Engineer: The binder covers a surface of helices and loops, rich in prolines and aromatic side chains, on a nuclear transport factor 2 family protein from Henriciella.

The target is: MPQFPQLWEIEKQLWTGPAEDYDKLMAENCVMVFPLPAGILSRDAIIETVKMAPRWDDVEIDSVSEIQSSETTVTLAYVGRGLKGSDTYEAYCSSTYVCTDGDWRIVQHQQTPA

The starting nanobody is: EVQLVESGGGVVQPGRSLRLSCAASGFTVSDYYMHWVRQAPGKGLEWIGNIDPEGNTKYNPSLKSLVTISRDDSTNTLYLQMNSLRAEDTAIYYCARGSKTSDGAMIILGGIKYWGKGTLVTVSS

Co-folded model of the target and the binder:
């Protein structure tokens, strides 16, 4: 059983959900690192980008690790596989979450394509 | 080997027009949804539009009146015509190969495997 099942649910929601989810689930200082050409995107750029794109229908998450670096900081590592119709995309991923007043928000995500 | 090479970028004055080209090799452009995407300095990716295998085009509503996408199947080349250029159109412009069957813009968050290296357009007086 994962120690942080709620973070894995947030992770799935960020792959499949609309831009409104990102606005709620990202910390103010969030950055994400994507393959070129997107590169390093800050919070507003992430939201702009998600608004313009179809979302994954589903994501498969494998090879999971949870690393708790403090009471309020957890890093997830995993293999993510996005599914959209017959199209697939696989990446080695990391995401870092910070908890403030009981609310977990993502501050970092990175994808390395498989 | 799949390859996409954009060209036609450069420094242009506001109000001018510019046509970008995307030469494709290793696949037939008319078999795929083909996309144009741009990224201004410090901004996220902005989808411009696409052209489907049947030649139908779809555009970002905010850019629809300013851009036209076309394709020349005999030269396996994708084009982006941009008119009335403004300073905010300064960006690196990319072409990307999408799905054979889906018109979803899976350009962002790693859904697209094949991108050109981009061509820089700078709109400056």
């Amino acid at each position: 059983m994962p120690q942080f099942p709620q973070l894995w649910e947030i992770e799935k929601q960020l792959w499949t959900g609309p831009a409104e989810d990102y606005d709620k689930l990202m910390a103010e200082n969030c950055v994400m690192v994507f393959p070129l050409p997107a590169g390093i995107l800050s919070r507003d750029a992430i939201i702009e980008t998600v608004k313009m794109a179809p979302r994954w229908d589903d994501v498969e998450i494998d090879s999971v690790s949870e690393i708790q670096s403090s009471e309020t900081t957890v890093t997830l590592a995993y293999v993510g596989r996005g599914l959209k119709g017959s199209d697939t995309y696989e990446a080695y991923c990391s995401s870092t979450y910070v908890c403030t007043d009981g609310d977990w928000r993502i501050v970092q995500h990175q994808q390395t394509p498989a | 080997e799949v390859q996409l090479v954009e060209s036609g970028g450069g420094v242009v004055q506001p109000g001018r027009s510019l046509r970008l080209s995307c030469a494709a090799s290793g696949f037939t452009v008319s078999d795929y949804y083909m996309h144009w995407v741009r990224q201004a300095p410090g901004k996220g990716l902005e989808w411009i539009g696409n052209i489907d295998p049947e030649g139908n085009t779809k555009y970002n509503p905010s850019l629809k009146s300013l851009v036209t996408i076309s394709r020349d199947d005999s030269t396996n080349t994708l084009y982006l015509q941009m008119n009335s250029l403004r300073a905010e159109d300064t960006a690196i412009y990319y072409c990307a190969r999408g799905s054979k069957t889906s018109d979803g813009a899976m350009i962002i968050l790693g859904g697209i495997k094949y991108w050109g290296k981009g061509t820089l357009v700078t709109v400056s007086s």

How do they meet?

Analyst: All structures and binding effects here come from calculation, not measurement. Numbering runs sequentially along each chain, without an antibody scheme. In the binder's framework, Leu45, Tyr94 and Trp115 gather around target Pro37, while Trp47 and Asn60 rest on target Met52. In its CDR3 loop, Ile108 meets target Thr49, Leu109 meets target Phe34, and Ser99 hydrogen-bonds to target Asp87. Each design is built on and compared with the reference, meaning the best so far.

Engineer: What comes of tyrosine in place of Ala105 with phenylalanine in place of Gly110, both in CDR3?

Analyst: The pair underperforms in silico. Ala105 grazes target Pro54, and Gly110 grazes target Tyr89 and Gln111. With two rings added, no reliable binding arrangement emerges. Crowding is plausible, but neither swap can be singled out.

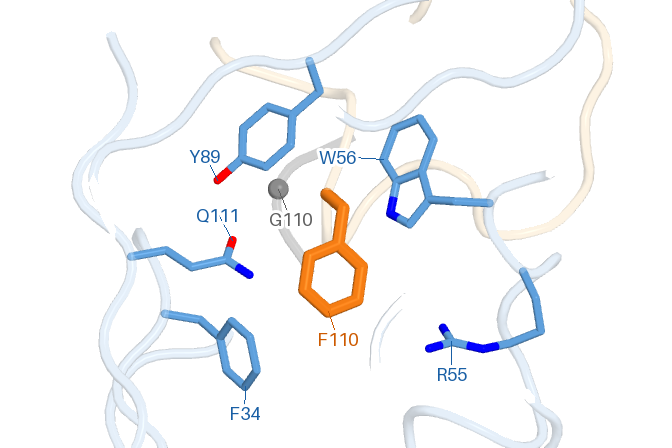
Phenylalanine (orange) in place of Gly110 (gray), with target residues including Trp56, Tyr89 and Gln111 in blue. The close-ups each come from a single predicted structure, whose polar contacts are dashed; the discussion ignores those that don't recur across predictions.

Engineer: And valine in place of Ile108?

Analyst: Predicted affinity is about the same. Valine is one carbon smaller but still lies against target Thr49. Binder Trp47 loses its contact with target Met52, at no evident cost.

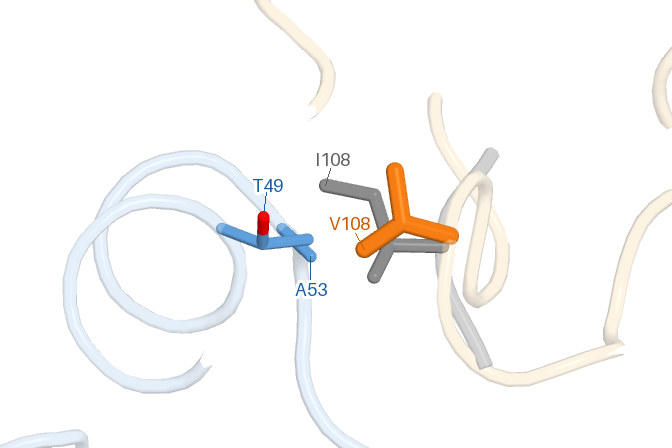
Valine in place of Ile108, with target Thr49 and Ala53.

Engineer: What about valine in place of Ala105?

Analyst: The calculation has no real preference. The branched side chain turns a glancing touch on target Pro54 into packing, while binder Trp47 again leaves target Met52. The added contact brings no net gain.

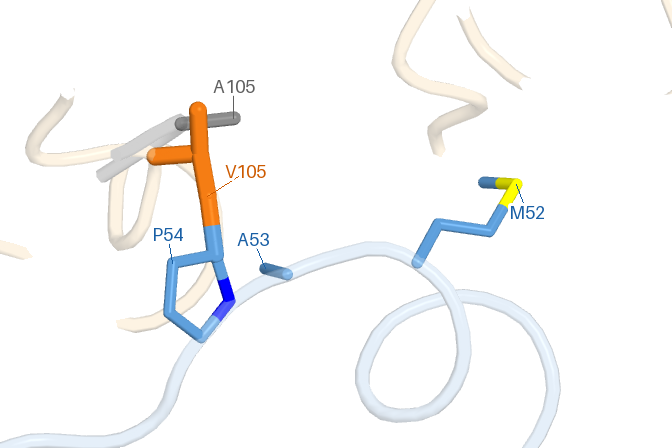
Valine in place of Ala105, with target Met52, Ala53 and Pro54.

Engineer: Further along CDR3, arginine in place of Lys113?

Analyst: It performs much like the reference in silico. Both side chains are long and positive, and neither keeps a lasting contact with the target.

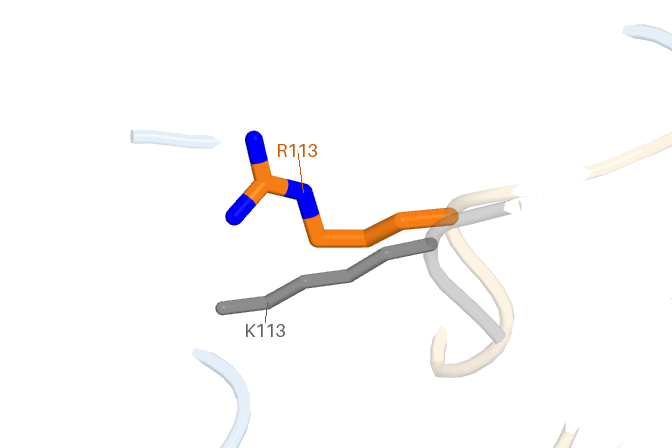
Arginine in place of Lys113, with no target residue near enough to draw.

Engineer: How does glutamine in place of Gly104 fare?

Analyst: Predicted affinity holds level. Glycine only brushes target Pro54, whereas glutamine lies against it, and binder Trp47 parts from target Met52. The starting design remains the reference.

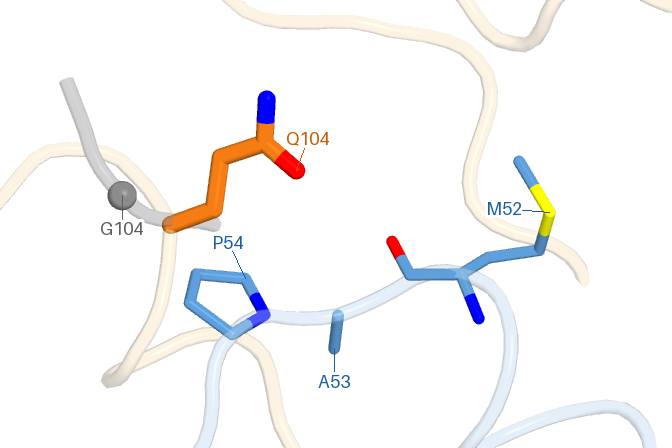
Glutamine in place of Gly104, with target Met52, Ala53 and Pro54.

Engineer: And alanine in place of Lys113?

Analyst: The calculation disfavors it. The binder can no longer be placed with confidence, though the lysine has no stable target contact to lose, so contacts don't explain this. Since arginine is tolerated, length or positive charge may matter indirectly.

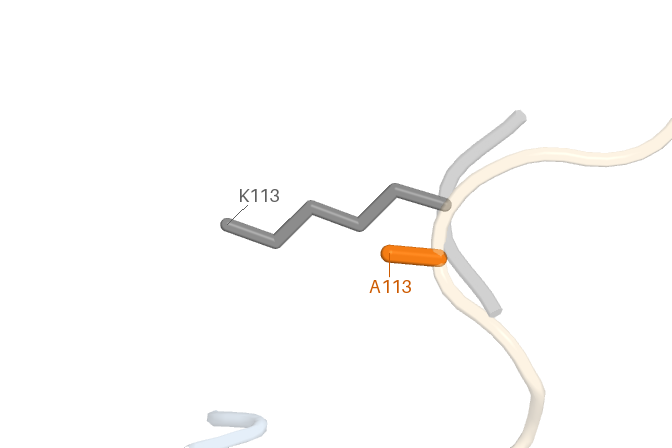
Alanine in place of Lys113, with no target residue within drawing range.

Engineer: What does aspartate in place of Ser99 do?

Analyst: It is neither favored nor disfavored by the calculation. Serine's hydrogen bond to target Asp87 gives way to two negative charges close together. That would normally cost something, so the contacts leave the tie unexplained.

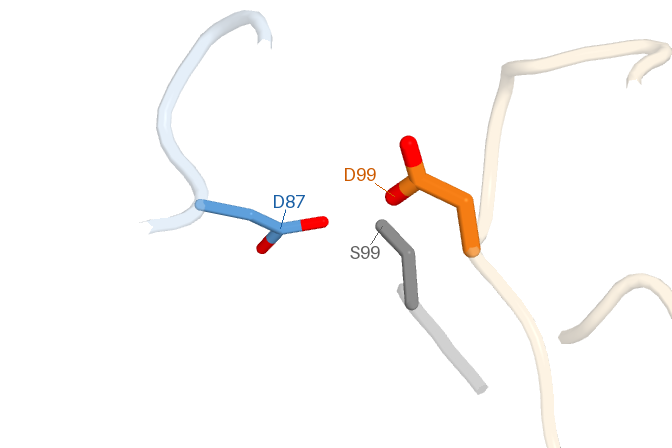
Aspartate in place of Ser99, with target Asp87.

Engineer: How about tryptophan in place of Gly104?

Analyst: Predicted affinity is essentially unchanged. Where glycine skims target Pro54, the large ring lies against both that proline and target Lys84. There seems to be room here, but filling it isn't enough.

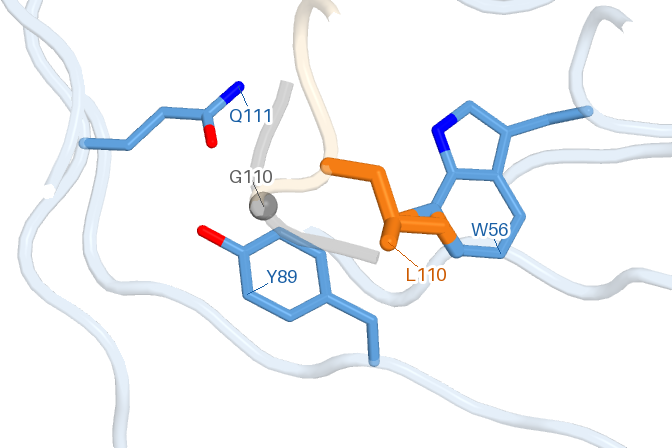
Tryptophan in place of Gly104, with target Pro54 and Lys84.

Engineer: And leucine in place of Gly110?

Analyst: That design underperforms in silico. Glycine sits just within reach of target Tyr89 and Gln111, and with leucine the complex becomes uncertain. A side chain may not fit there.

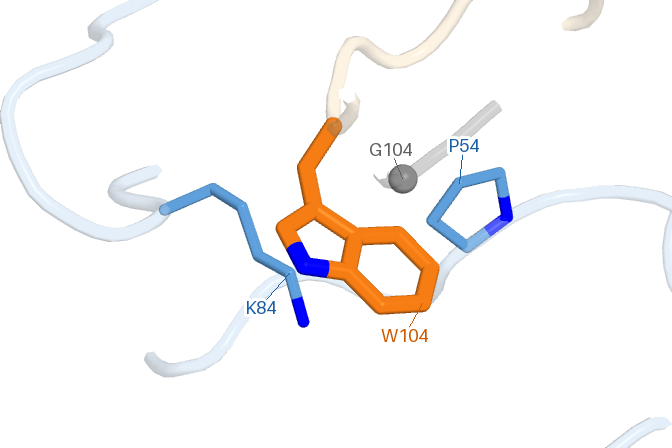
Leucine in place of Gly110, with target Trp56, Tyr89 and Gln111.

Engineer: What about aspartate in place of Gly110?

Analyst: Predicted affinity is lower, and no dependable set of contacts replaces glycine's light ones. A charged residue and a greasy one both do poorly, which suggests a limit on space or backbone shape.

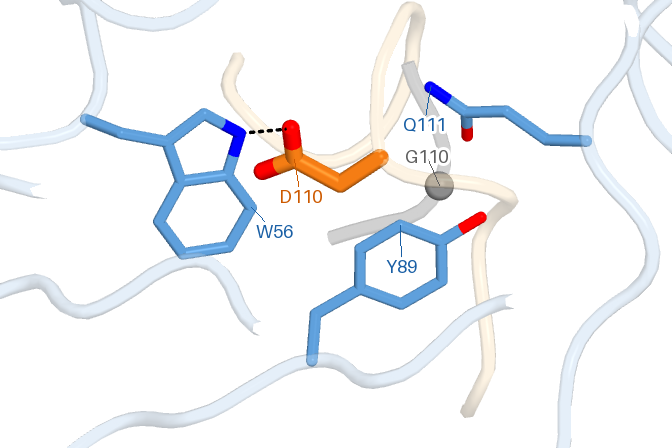
Aspartate in place of Gly110, with target Trp56, Tyr89 and Gln111.

Engineer: How does tyrosine in place of Gly110 do with arginine in place of Gly111?

Analyst: The combination is disfavored by the calculation. Both glycines approach target Tyr89, and Gly111 also grazes target Trp56. The bulkier loop finds no convincing fit, though arginine's share in that can't be separated.

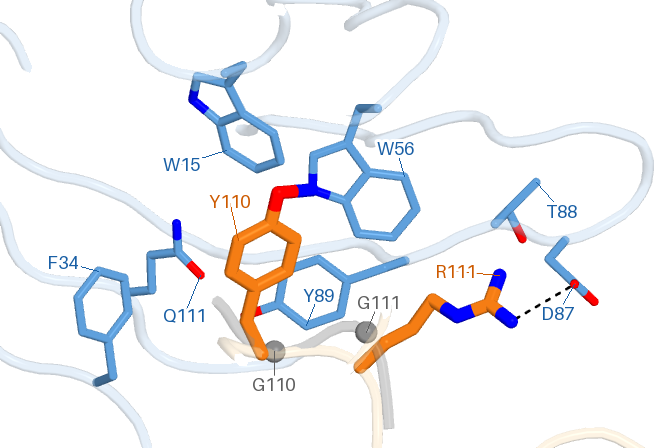
Tyrosine in place of Gly110 and arginine in place of Gly111, with target residues including Trp56, Tyr89 and Gln111.

Engineer: And arginine in place of Leu109?

Analyst: It has lower predicted affinity. Leucine makes a hydrophobic contact with target Phe34, while the arginine design yields no trustworthy arrangement. Burying a charge in such nonpolar surroundings is probably costly.

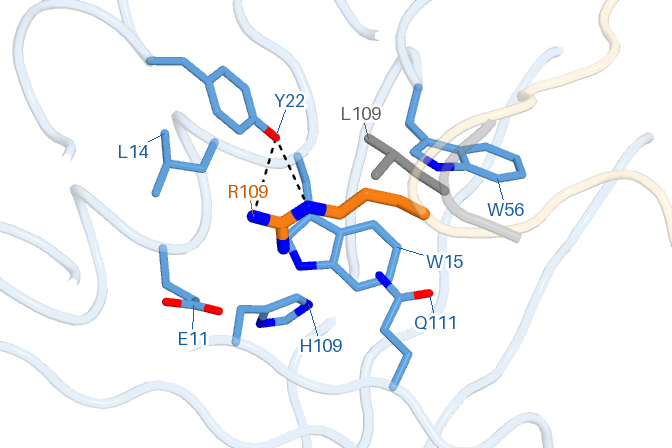
Arginine in place of Leu109, with target residues including Leu14, Trp15 and Tyr22.

Engineer: What follows from proline in place of Gly110?

Analyst: In silico, it underperforms. Glycine's light touch on target Tyr89 and Gln111 gives way to an unresolved interface. Proline adds bulk, restricts the backbone and removes its amide hydrogen, any of which could hurt.

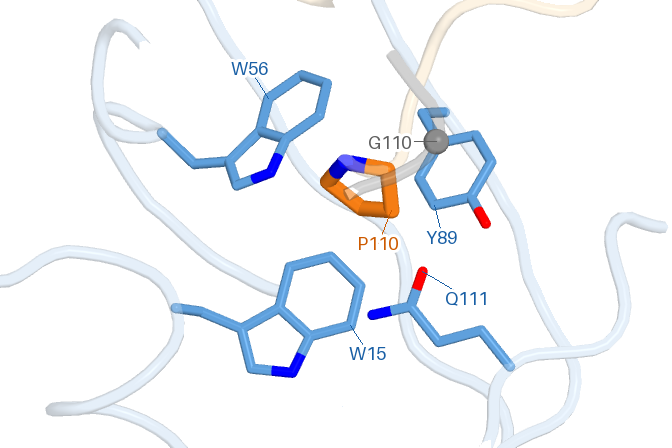
Proline in place of Gly110, with target Trp15, Trp56, Tyr89 and Gln111.

Engineer: And serine in place of Met106?

Analyst: This design outperforms the reference in silico and replaces it. Methionine hardly reaches target Pro54 and Trp56. Serine forms a backbone-to-backbone hydrogen bond with that proline, hydrogen-bonds to target Arg55 and Trp56, and nestles against the tryptophan. A small polar residue probably lets the two loops draw together. Binder Trp47 gives up target Met52.

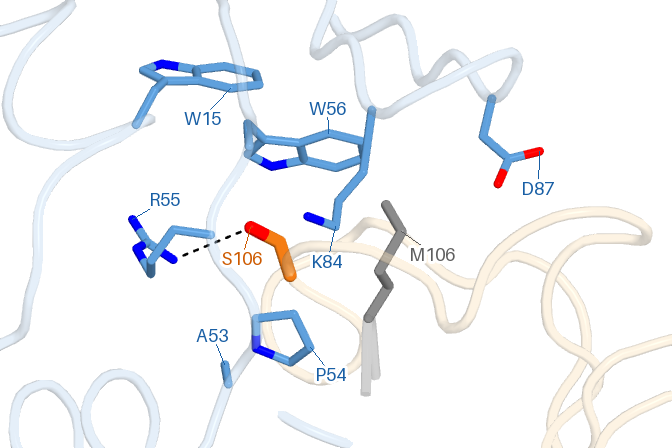
Serine in place of Met106, with target residues including Pro54, Arg55 and Trp56.

Engineer: With Ser106 carried forward, what about threonine in place of Gly110?

Analyst: Predicted affinity is lower, so glycine stays. In this reference its backbone hydrogen-bonds to target Tyr89. Threonine loses that bond and only brushes target Trp56, Tyr89 and Gln111. Like the other swaps here, this suggests the loop needs glycine's size or flexibility.

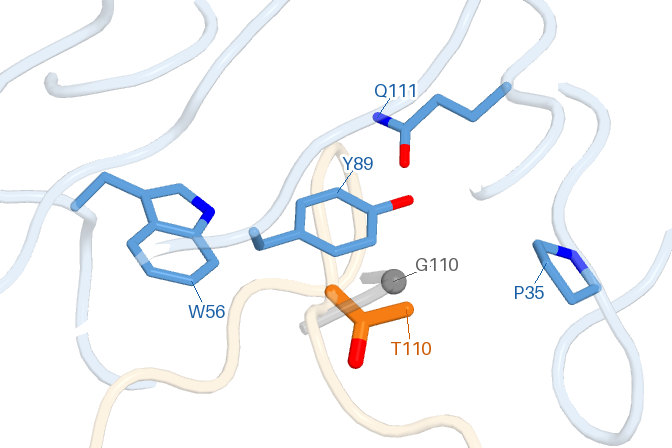
Threonine in place of Gly110, with target Pro35, Trp56, Tyr89 and Gln111.

Engineer: What comes of threonine in place of Ser102 with phenylalanine in place of Leu109?

Analyst: The calculation favors the pair, and both enter the reference. Threonine keeps serine's hydrogen bond to target Asp87 and adds packing there. Leucine lies against target Phe34 and Thr49, whereas phenylalanine reaches target Leu14, Trp15, Phe34 and His109, a largely aromatic cluster that should suit a ring. Elsewhere, binder Thr101 gains a hydrogen bond to target Asp87, binder Ile107 settles on target Thr49 and Ala53, and binder Ala105 leaves target Lys84. Neither swap can take the credit alone.

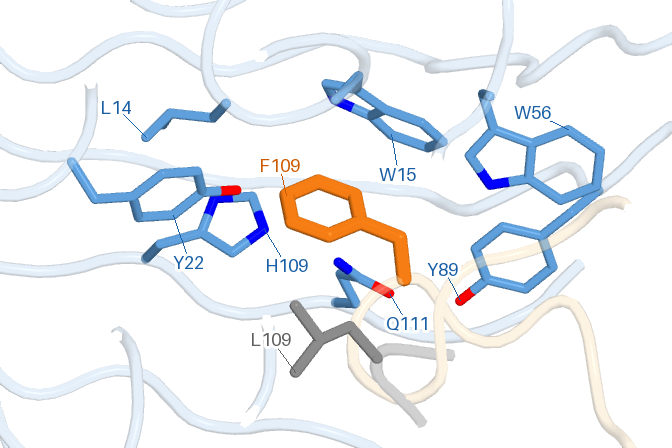
Phenylalanine in place of Leu109, with target residues including Leu14, Trp15 and His109.

Engineer: On that reference, how does glutamine in place of Gly104 fare?

Analyst: Predicted affinity is higher, and the swap is kept. Glycine here skims target Lys84 and Asp87, while glutamine rests against target Trp56. Binder Trp47, Ser99 and Thr102 gain packing with target Ala53, Asp87 and Lys84, respectively. In exchange, binder Thr101, Ile107 and Phe109 lose their respective contacts with target Asp87, Ala53 and Phe34. The same swap is neutral in the starting design, so the intervening changes probably reposition the loop and offer glutamine a different partner.

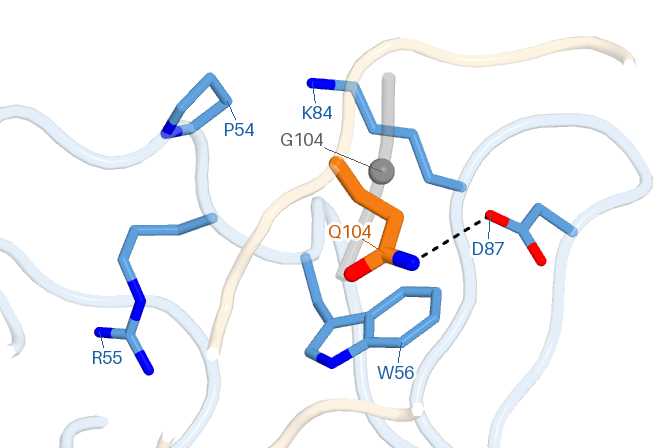
Glutamine in place of Gly104, with target residues including Trp56, Lys84 and Asp87.

Engineer: Which design is best overall?

Analyst: The one carrying Thr102, Gln104, Ser106 and Phe109. It far outperforms the start in silico, with moderate confidence in its modelled interface.

Its sequence is: EVQLVESGGGVVQPGRSLRLSCAASGFTVSDYYMHWVRQAPGKGLEWIGNIDPEGNTKYNPSLKSLVTISRDDSTNTLYLQMNSLRAEDTAIYYCARGSKTTDQASIIFGGIKYWGKGTLVTVSS

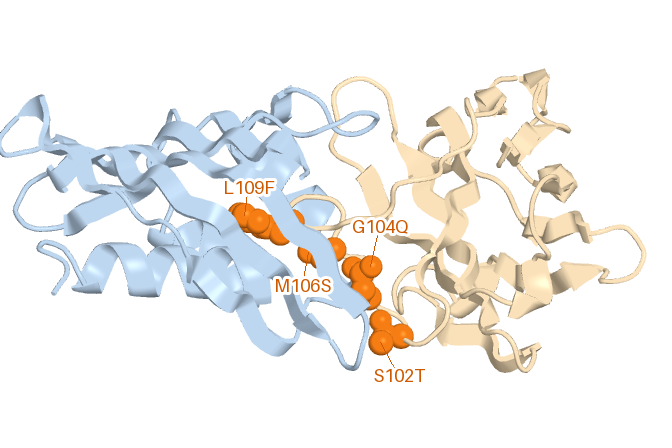
The whole final complex, with the target pale blue, the binder pale orange and side chains that differ from the start as orange spheres.

Engineer: So what does this target want from a binder?

Analyst: The predictions favor a framework that covers target Pro37 with Leu45, Tyr94 and Trp115, and a CDR3 with a polar stretch followed by a hydrophobic one. In the polar stretch, small hydroxyl-bearing residues at 99 and 102 hydrogen-bond to target Asp87, and Asp103 forms a salt bridge with target Lys84. Serine at 106 bonds to target Pro54 and Arg55, and glutamine at 104 meets target Trp56 once the other swaps are present. In the hydrophobic stretch, Ile108 lies among target Tyr22, Phe34, Thr49 and Val50, and the ring at 109 sits against target Leu14 and Trp15.

Extra bulk against target Pro54 brings no predicted gain by itself. The calculation argues against arginine at binder position 109, alanine at 113, and every replacement tried for Gly110.